# Substitutions in a minibinder against a YecA family protein

The target is a YecA family protein from Methylothermaceae.

Target sequence: MTKADAYTEFDAALAAAGRPCSAAEAHGLWSGLLCGDVNVPADRAIAALDDEPAVEAGVAGRLRPLFAATRKALEDDSLGFQPLLPDDETPLPDRAQALAQWCQGFLYGLGLSGRQSWPAQIQEILRDFQAIAQLNPDAEGEEDERAFAELVEYLRVGTQLIFAEGLLEDEREAGNES

Starting binder: MSFREIRKELLERMLERLKDKLEKETDPEEKERIKKLIEAIEEFLENPDRFGVVLKEYIAILMEEIRRRRR

Backbone model:
């Protein structure tokens, strides 16, 4: 399945599930939630997409595999996690909007995770995510095309660093239980 | 915010993070790598066309940080 197919499939699954968010926003939200709580149940993650606990079993069935894939990508030692965004054939303004939506979702999902403190380095990365969440989608030209690709790469690596920090803290807490 | 404004803010925060990292770093080879990146960022704040070069090097530092956390 190509990247373009994955975005379209995710977006269609959300629409079929009655969720008003875009694929970018949903993937961002799940990524943020997982960074703060890797063990979050799929049904909680699905319910978080529209702040309403109205998840019918058949509706959730299409979304659970997508959540499982998101968790697996973050957990995989290959560091193969990718933000889910429209492909390069999508007009730049729409890609820029999706980039902002991904970050907006990420920050919201991280807040829902309940983790309240992060090391200073992570806090600075989150401020960068906050800036990208405010991106104006009026974008054009080769310079903005390059900037889009650069920021996507930053999100890819920044998210994985935040995830790794969350796992490390969980290990420290588990080691102290005895 | 435009892409240009966001890139500038990221560079400014990268600069502050790298200056802090430099002060705490003890490995001479790593100190030199960080120092050169700081100098590049200070030059590139006047020439945003070079943002991608700076970002690539900064990402390499972050990848090392990820690997360290996963050990």
């Amino acid at each position: 399945m190509t990247k373009a197919d994955a975005y379209t499939e995710f977006d269609a699954a959300l629409a079929a599930a009655g969720r008003p968010c875009s694929a970018a926003e949903a993937h961002g939200l799940w990524s943020g939630l997982l960074c703060g709580d890797v063990n979050v149940p799929a049904d909680r993650a699905i319910a978080a997409l529209d702040d309403e606990p109205a998840v019918e079993a058949g509706v959730a069935g299409r979304l659970r595999p997508l959540f499982a894939a998101t968790r697996k990508a973050l957990e995989d030692d290959s560091l193969g996690f990718q933000p889910l965004l429209p492909d390069d054939e999508t007009p730049l303004p729409d890609r820029a909007q999706a980039l902002a939506q991904w970050c907006q979702g990420f920050l919201y999902g991280l807040g829902l995770s309940g983790r309240q403190s992060w090391p200073a380095q992570i806090q600075e990365i989150l401020r960068d995510f906050q800036a990208i969440a405010q991106l104006n989608p009026d974008a054009e030209g080769e310079e903005d095309e390059r900037a889009f690709a650069e920021l996507v790469e930053y999100l890819r690596v920044g998210t994985q660093l935040i995830f790794a920090e969350g796992l490390l803290e969980d290990e420290r807490e588990a080691g102290n239980e005895s | 915010m435009s892409f240009r404004e966001i890139r500038k803010e990221l560079l400014e925060r990268m600069l502050e993070r790298l200056k802090d990292k430099l002060e705490k770093e003890t490995d001479p080879e790593e100190k030199e790598r960080i120092k050169k990146l700081i100098e590049a960022i200070e030059e590139f704040l006047e020439n945003p066309d070079r943002f991608g070069v700076v970002l690539k090097e900064y990402i390499a530092i972050l990848m090392e940080e990820i690997r360290r956390r996963r050990r």

Every structure and effect described here is predicted by computer rather than measured.

## 1. L10K

Q: Does L10K damage the predicted interface?

A: Yes, binding likely suffers badly. Leu10, in the binder's first helix, packs against the target's Asp128 and Tyr154, while the lysine version cannot be placed with confidence. Despite the nearby aspartate, this site probably needs a nonpolar side chain. The starting design remains the running best.

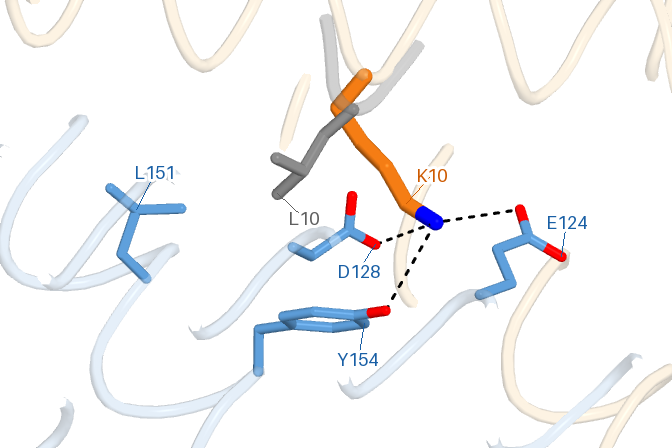
L10K beside the target's Asp128 and Tyr154, with the old side chain gray, the new one orange and target residues blue. Only one of the repeated predictions is pictured each time, with dashes for its possible hydrogen bonds; the text goes by what most predictions agree on, which may be fewer bonds.

## 2. I66L

Q: Compared with the running best, does I66L improve predicted binding?

A: No, it declines sharply. At this third-helix position, both side chains touch the target's Leu79, Gln160 and Leu161. The binder's Arg7 loses its salt bridge to target Glu150, but the local contacts do not explain so large a drop.

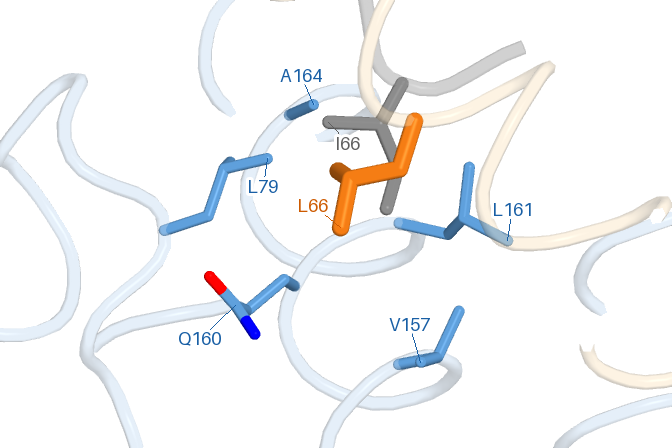
I66L with the target's Leu79, Gln160 and Leu161.

## 3. L55M

Q: Relative to the running best, is L55M predicted to bind more tightly or more loosely?

A: Much more loosely. Methionine, in the third helix, rests on the target's Glu150 and Tyr154 just as leucine does. Its greater flexibility may carry a cost, though the contacts offer no clear cause.

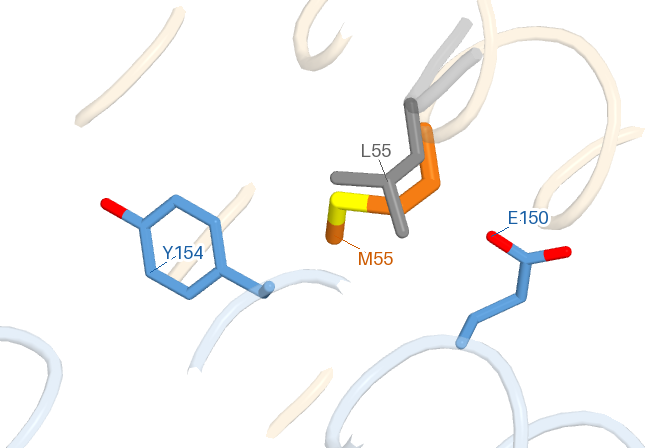
L55M with the target's Glu150 and Tyr154.

## 4. F3H/Y58H/R69M

Q: Is F3H/Y58H/R69M a stronger predicted binder than the running best?

A: No, far weaker, and no reliable pose emerges. In the running best, Phe3 fills a largely nonpolar target pocket that includes Ala96, Leu135, Phe148 and Leu151. The binder's Tyr58 lies on target Tyr154, and its Arg69 pairs with target Glu165. A polar histidine may suit the pocket poorly, but any of the substitutions could be responsible.

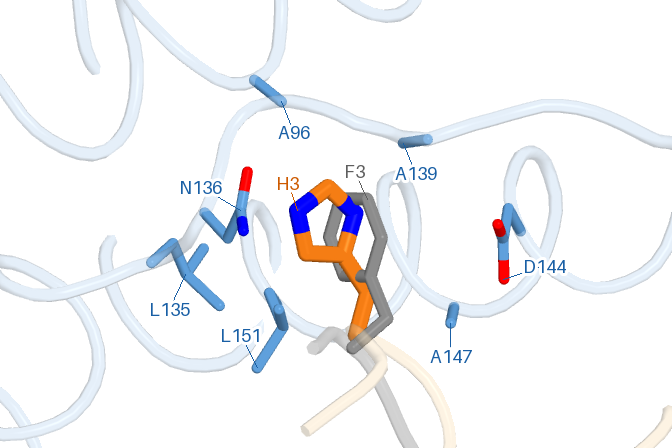
F3H among the target's Ala96, Leu135, Ala147 and Leu151.

## 5. F3L/D20E/L55M

Q: How does F3L/D20E/L55M change predicted affinity?

A: It probably raises it, and this candidate becomes the running best. The pose shifts, with the binder's Leu3 reaching target Leu92 while keeping Ala96, Asp144 and Phe148. Its neighbor Arg4 gains hydrogen bonds to target Glu140 and Asp144. Met55 adds target Leu151 and a backbone hydrogen bond to Glu150, whereas binder position 20 has no steady contact before or after.

L55M fares badly alone, so its effect may depend on the pose, or the other substitutions may outweigh it.

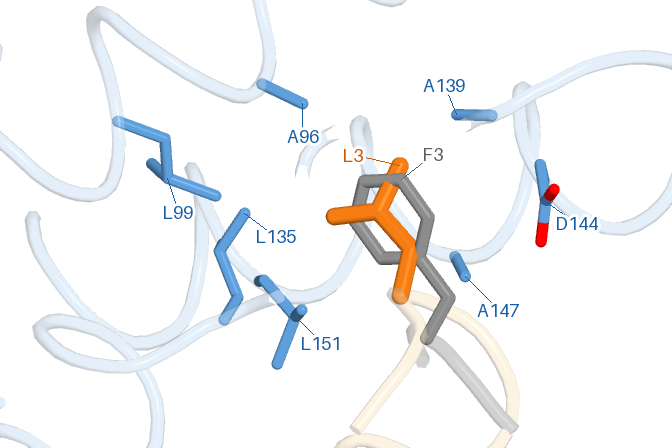
F3L with the target's Ala96, Leu99, Leu135 and Asp144.

## 6. M1P

Q: Does M1P affect how the binder is predicted to bind?

A: It seems to: binding improves, and Pro1 is carried forward. The binder's first residue keeps its backbone hydrogen bond to target Asn136, and proline's ring may steady this end of the chain. Further along, the binder's Leu10 gains packing on target Ile132 and Arg17 gains a salt bridge to target Asp128, although Arg13 loses one to target Glu124.

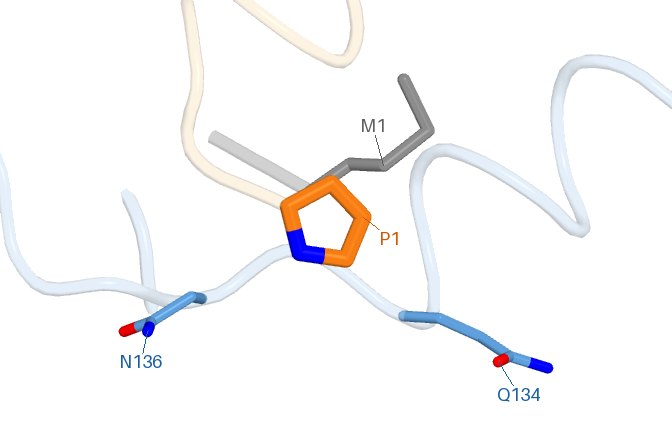
M1P beside the target's Gln134 and Asn136.

## 7. I59M/I66L/R69E

Q: Does I59M/I66L/R69E harm the modelled interface?

A: Yes, binding likely suffers greatly. In the third helix, Met59 covers the same target patch as isoleucine: Ile125, Tyr154, Val157, Gly158 and Leu161. Leu66 trades target Glu165 for Pro119, and Glu69 hydrogen-bonds to target Gln121, which arginine only grazes. The binder's Leu3 also loses target Leu92 and Ala96. The isoleucines' shape may matter, but no substitution is isolated.

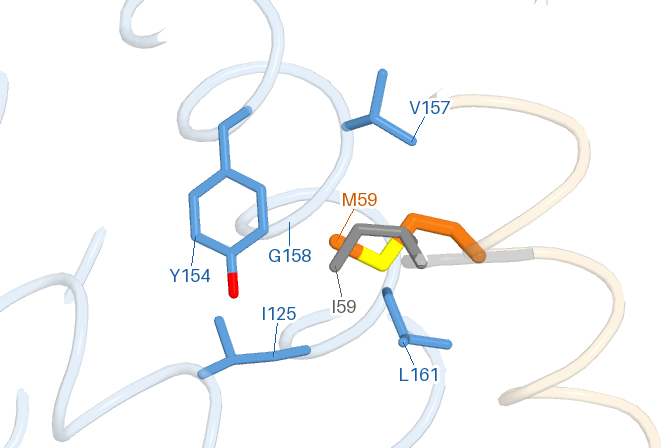
I59M against the target's Ile125, Tyr154, Val157, Gly158 and Leu161.

## 8. L3F/K21H/V54I

Q: Does L3F/K21H/V54I improve predicted binding over the running best?

A: No, binding declines steeply, with no dependable pose. The substitutions replace Leu3 in its pocket, Lys21 with its salt bridge to target Glu124, and Val54, whose backbone bonds to target Glu150. Phenylalanine fits the pocket in the starting design, so its bulk alone is an incomplete explanation. Losing the lysine's charge may contribute.

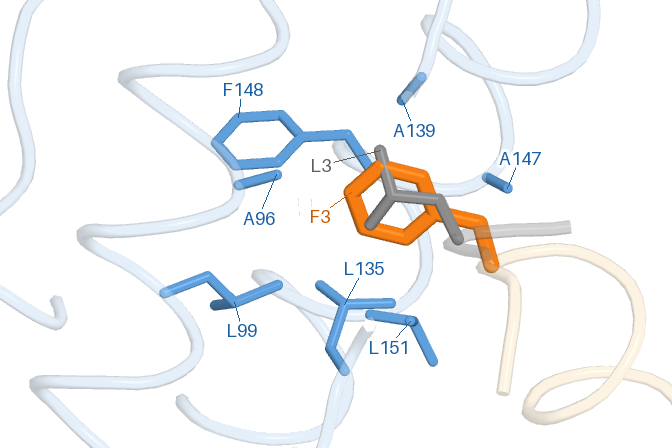
L3F among the target's Ala96, Leu135, Phe148 and Leu151.

## 9. L10V/R17Q/I59Y

Q: Is L10V/R17Q/I59Y expected to bind more tightly or more loosely than the running best?

A: Far more loosely. The shorter Val10 misses target Ile132. Neutral Gln17 hydrogen-bonds to target Glu124 but gives up the Asp128 salt bridge. The pose shifts, and Tyr59 lies on the target's Leu79, Val157 and Leu161, away from Ile125 and Tyr154. Its ring may be too large for the isoleucine's site.

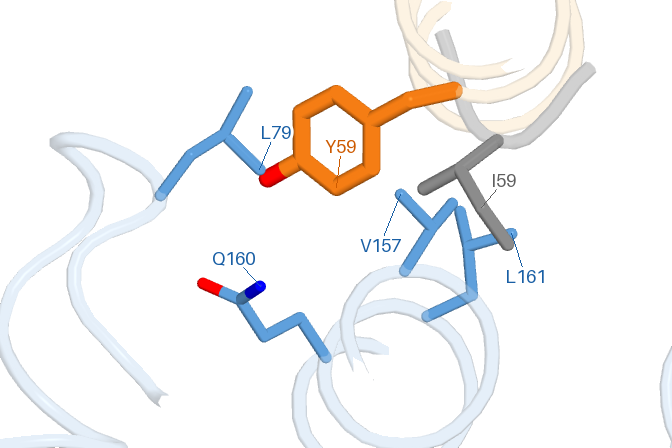
I59Y near the target's Leu79, Val157 and Leu161, with the old binder laid onto the new pose.

## 10. L3W/R17Y/M63I

Q: Does L3W/R17Y/M63I make a stronger predicted binder than the running best?

A: No, a much weaker one. Trp3 touches the same target residues as the original phenylalanine and misses Leu92. Tyr17 leaves target Glu124 and Asp128 for Gln121, while position 63 moves from target Leu161 to Val157. The pose shifts, and the binder's Arg4 loses its hydrogen bonds to target Glu140 and Asp144. The large ring may favor the earlier seating, though it is not tested alone.

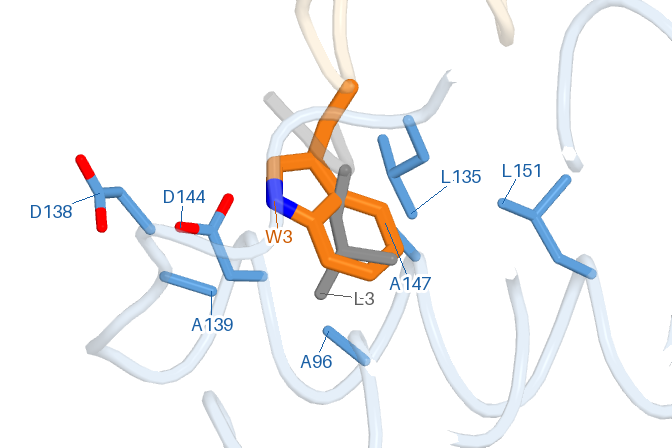
L3W with the target's Ala96, Leu135, Asp144 and Leu151.

## 11. I59W/M63V/E65R

Q: What does I59W/M63V/E65R do to predicted affinity?

A: It probably lowers it greatly. Trp59 keeps the isoleucine's target partners and Val63 still meets target Leu161, but Arg65 loses the glutamate's hydrogen bond to target Gln121. The binder's Lys21 also loses its salt bridge to target Glu124. Tryptophan may crowd the patch even while touching the same residues.

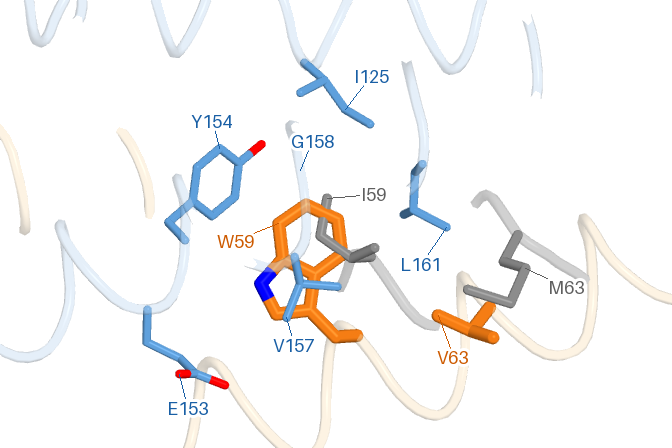
I59W and M63V with the target's Ile125, Tyr154, Val157 and Leu161.

## 12. K56Y/Y58W/R70Q

Q: Does K56Y/Y58W/R70Q affect predicted binding?

A: It seems to: binding weakens greatly. Tyr56 removes a positive charge near target Arg156 and packs on Glu150 and Glu153. However, Trp58 loses the tyrosine's hydrogen bond to target Glu124, and Gln70 loses the arginine's salt bridge to target Glu165. These polar losses may outweigh any relief from repulsion.

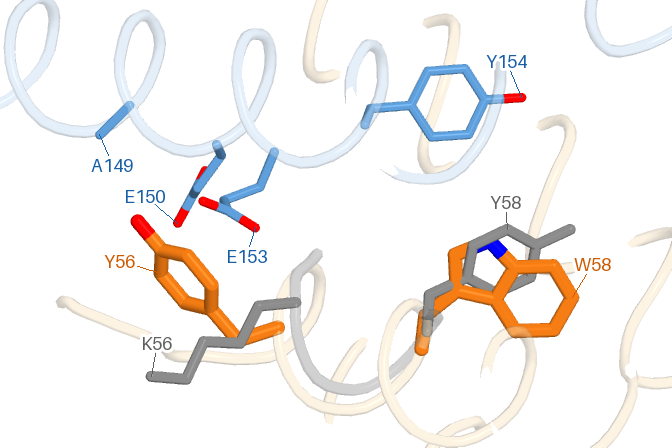
K56Y and Y58W near the target's Glu150, Glu153 and Tyr154, with the old binder laid onto the new pose.

## 13. R70Y

Q: Is R70Y expected to damage the interface?

A: Yes, binding likely suffers severely. Near the binder's C-terminus, Arg70 forms a salt bridge with target Glu165 and touches Leu168. Tyrosine hydrogen-bonds to that glutamate and packs on it, Leu168 and Arg172. Since the extra packing does not compensate, the positive charge probably matters here.

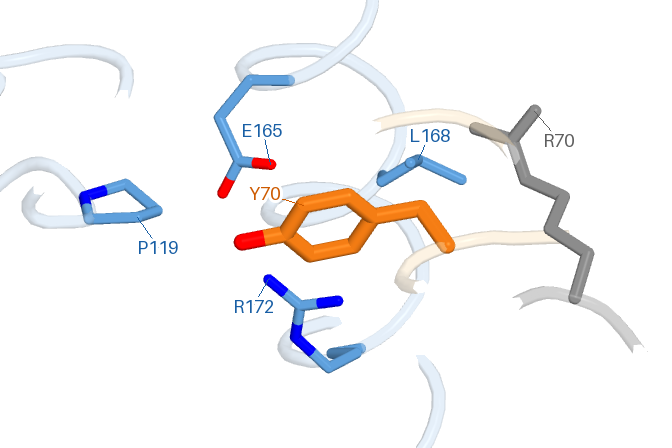
R70Y with the target's Glu165, Leu168 and Arg172.

## 14. I6V/E65Q/R69E

Q: Compared with the running best, does I6V/E65Q/R69E have improved predicted binding?

A: Yes, binding improves, and all three substitutions are carried forward. The smaller Val6 retains the target's Ile132, Leu135 and Leu151. Gln65 keeps the hydrogen bond to target Gln121, Glu69 adds another, and the binder's Ile66 gains target Pro119. Better polar pairing around Gln121 may help, but R69E also appears in the much weaker candidate 7 and cannot take the credit alone.

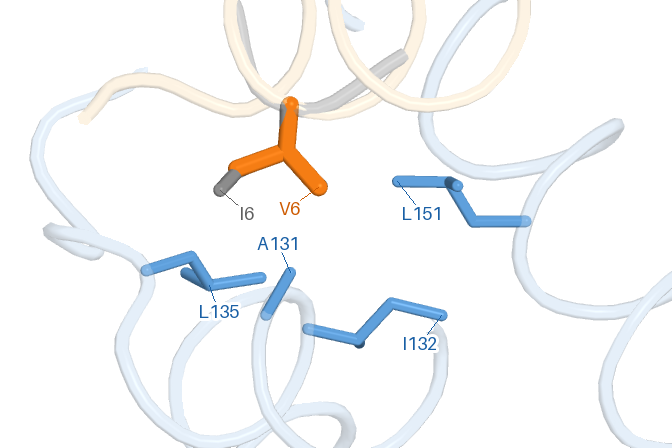
I6V with the target's Ile132, Leu135 and Leu151.

## 15. G52L/I59M/I66L

Q: Relative to the running best, is G52L/I59M/I66L a tighter or a looser binder in the prediction?

A: Much looser. Leu52, in a binder loop, packs on target Glu150 and Glu153, where glycine makes little contact. Met59 loses target Gly158 and Leu161, and Leu66 exchanges target Ile122 and Glu165 for Leu161. A greasy side chain against two glutamates probably offers little in return for the altered third-helix packing.

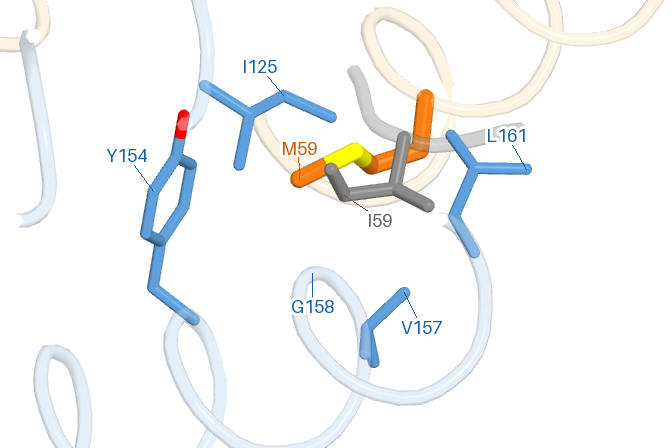
I59M beside the target's Ile125, Tyr154, Val157, Gly158 and Leu161.

## 16. K56Y/I59M/I66L

Q: Is K56Y/I59M/I66L predicted to bind more strongly than the running best?

A: No, far more weakly. Tyr56 again removes the like charge near target Arg156, but finds no lasting partner. Met59 loses target Leu161, and Leu66 picks it up while leaving Ile122 and Glu165. The recurring I59M/I66L pair is the likeliest cause.

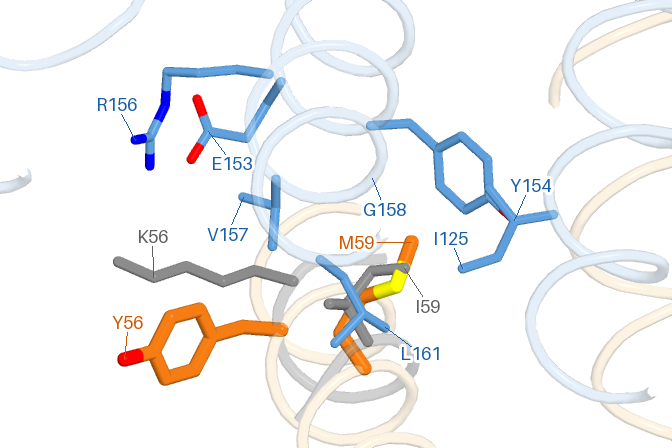
I59M and K56Y with the target's Tyr154, Arg156, Val157 and Leu161.

## 17. I59M/M63A/I66L

Q: How does I59M/M63A/I66L change the expected affinity?

A: It probably lowers it a great deal. Met59 loses target Leu161, and the short Ala63 hardly reaches it. Leu66 gains that contact but loses target Glu165. The binder's cover over Leu161 appears to thin, and the rigid, beta-branched isoleucines may hold this helix in place better.

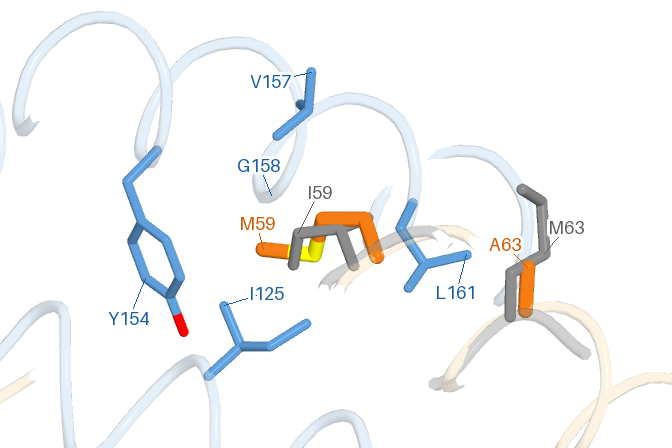
I59M and M63A with the target's Ile125, Val157 and Leu161.

## 18. R17N/F44H/E69R

Q: Does R17N/F44H/E69R alter predicted binding?

A: It seems to: binding weakens sharply. Asn17 hydrogen-bonds to target Glu124 but forfeits the Asp128 salt bridge. His44, in the binder's second helix, gains a hydrogen bond to target Glu150, which phenylalanine only brushes. Arg69 loses the glutamate's bond to target Gln121. The lost pairings may outweigh the new ones.

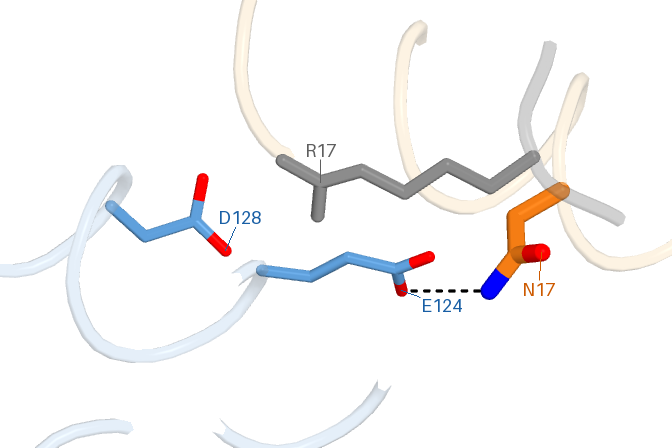
R17N beside the target's Glu124 and Asp128.

## What the predictions favor

The best design is candidate 14, which carries M1P/F3L/I6V/D20E/L55M/E65Q/R69E. It has a confidently modelled interface and is predicted to bind far better than the starting design.

Final binder: PSLREVRKELLERMLERLKEKLEKETDPEEKERIKKLIEAIEEFLENPDRFGVVMKEYIAILMEQIRRERR

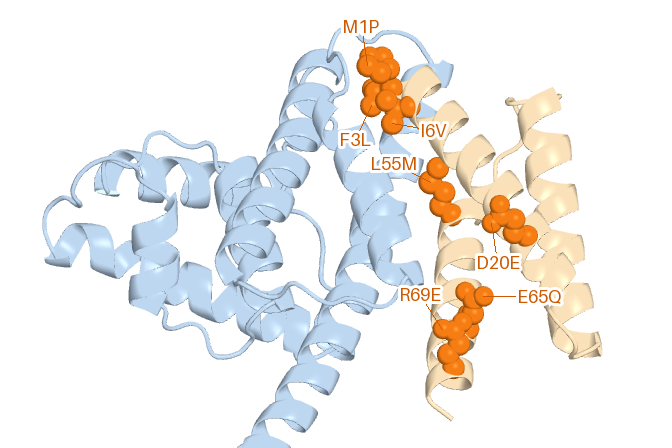
The final complex, with the target pale blue, the binder pale orange and side chains that differ from the start as orange spheres.

The predictions favor moderately sized nonpolar side chains at the center of the interface. On the binder's first helix, Leu3 enters the target pocket at Leu92, Ala96 and Phe148, while Val6 and Leu10 cover the surface around target Ile132. Proline is favored at position 1. On the third helix, Met55 and Ile59 meet target Tyr154, Ile59 and Met63 cover target Leu161, and Ile66 sits by target Pro119 and Ile122.

Around this center, the target's acidic residues favor positive partners. The binder's Arg4 and Arg7 pair with target Glu143, Arg13 and Arg17 with Asp128, Lys21 with Glu124, and Arg70 with Glu165. Target Gln121 takes hydrogen bonds from the binder's Gln65 and Glu69.

Single substitutions argue against lysine at binder position 10, tyrosine at 70 and, in the starting design, leucine at 66 or methionine at 55 on its own. Combined substitutions suggest, less firmly, keeping Ile59 and Arg17 and avoiding a return to aromatic rings at position 3. Added contacts alone are a poor guide, as several candidates gain them and are still predicted to bind far more weakly.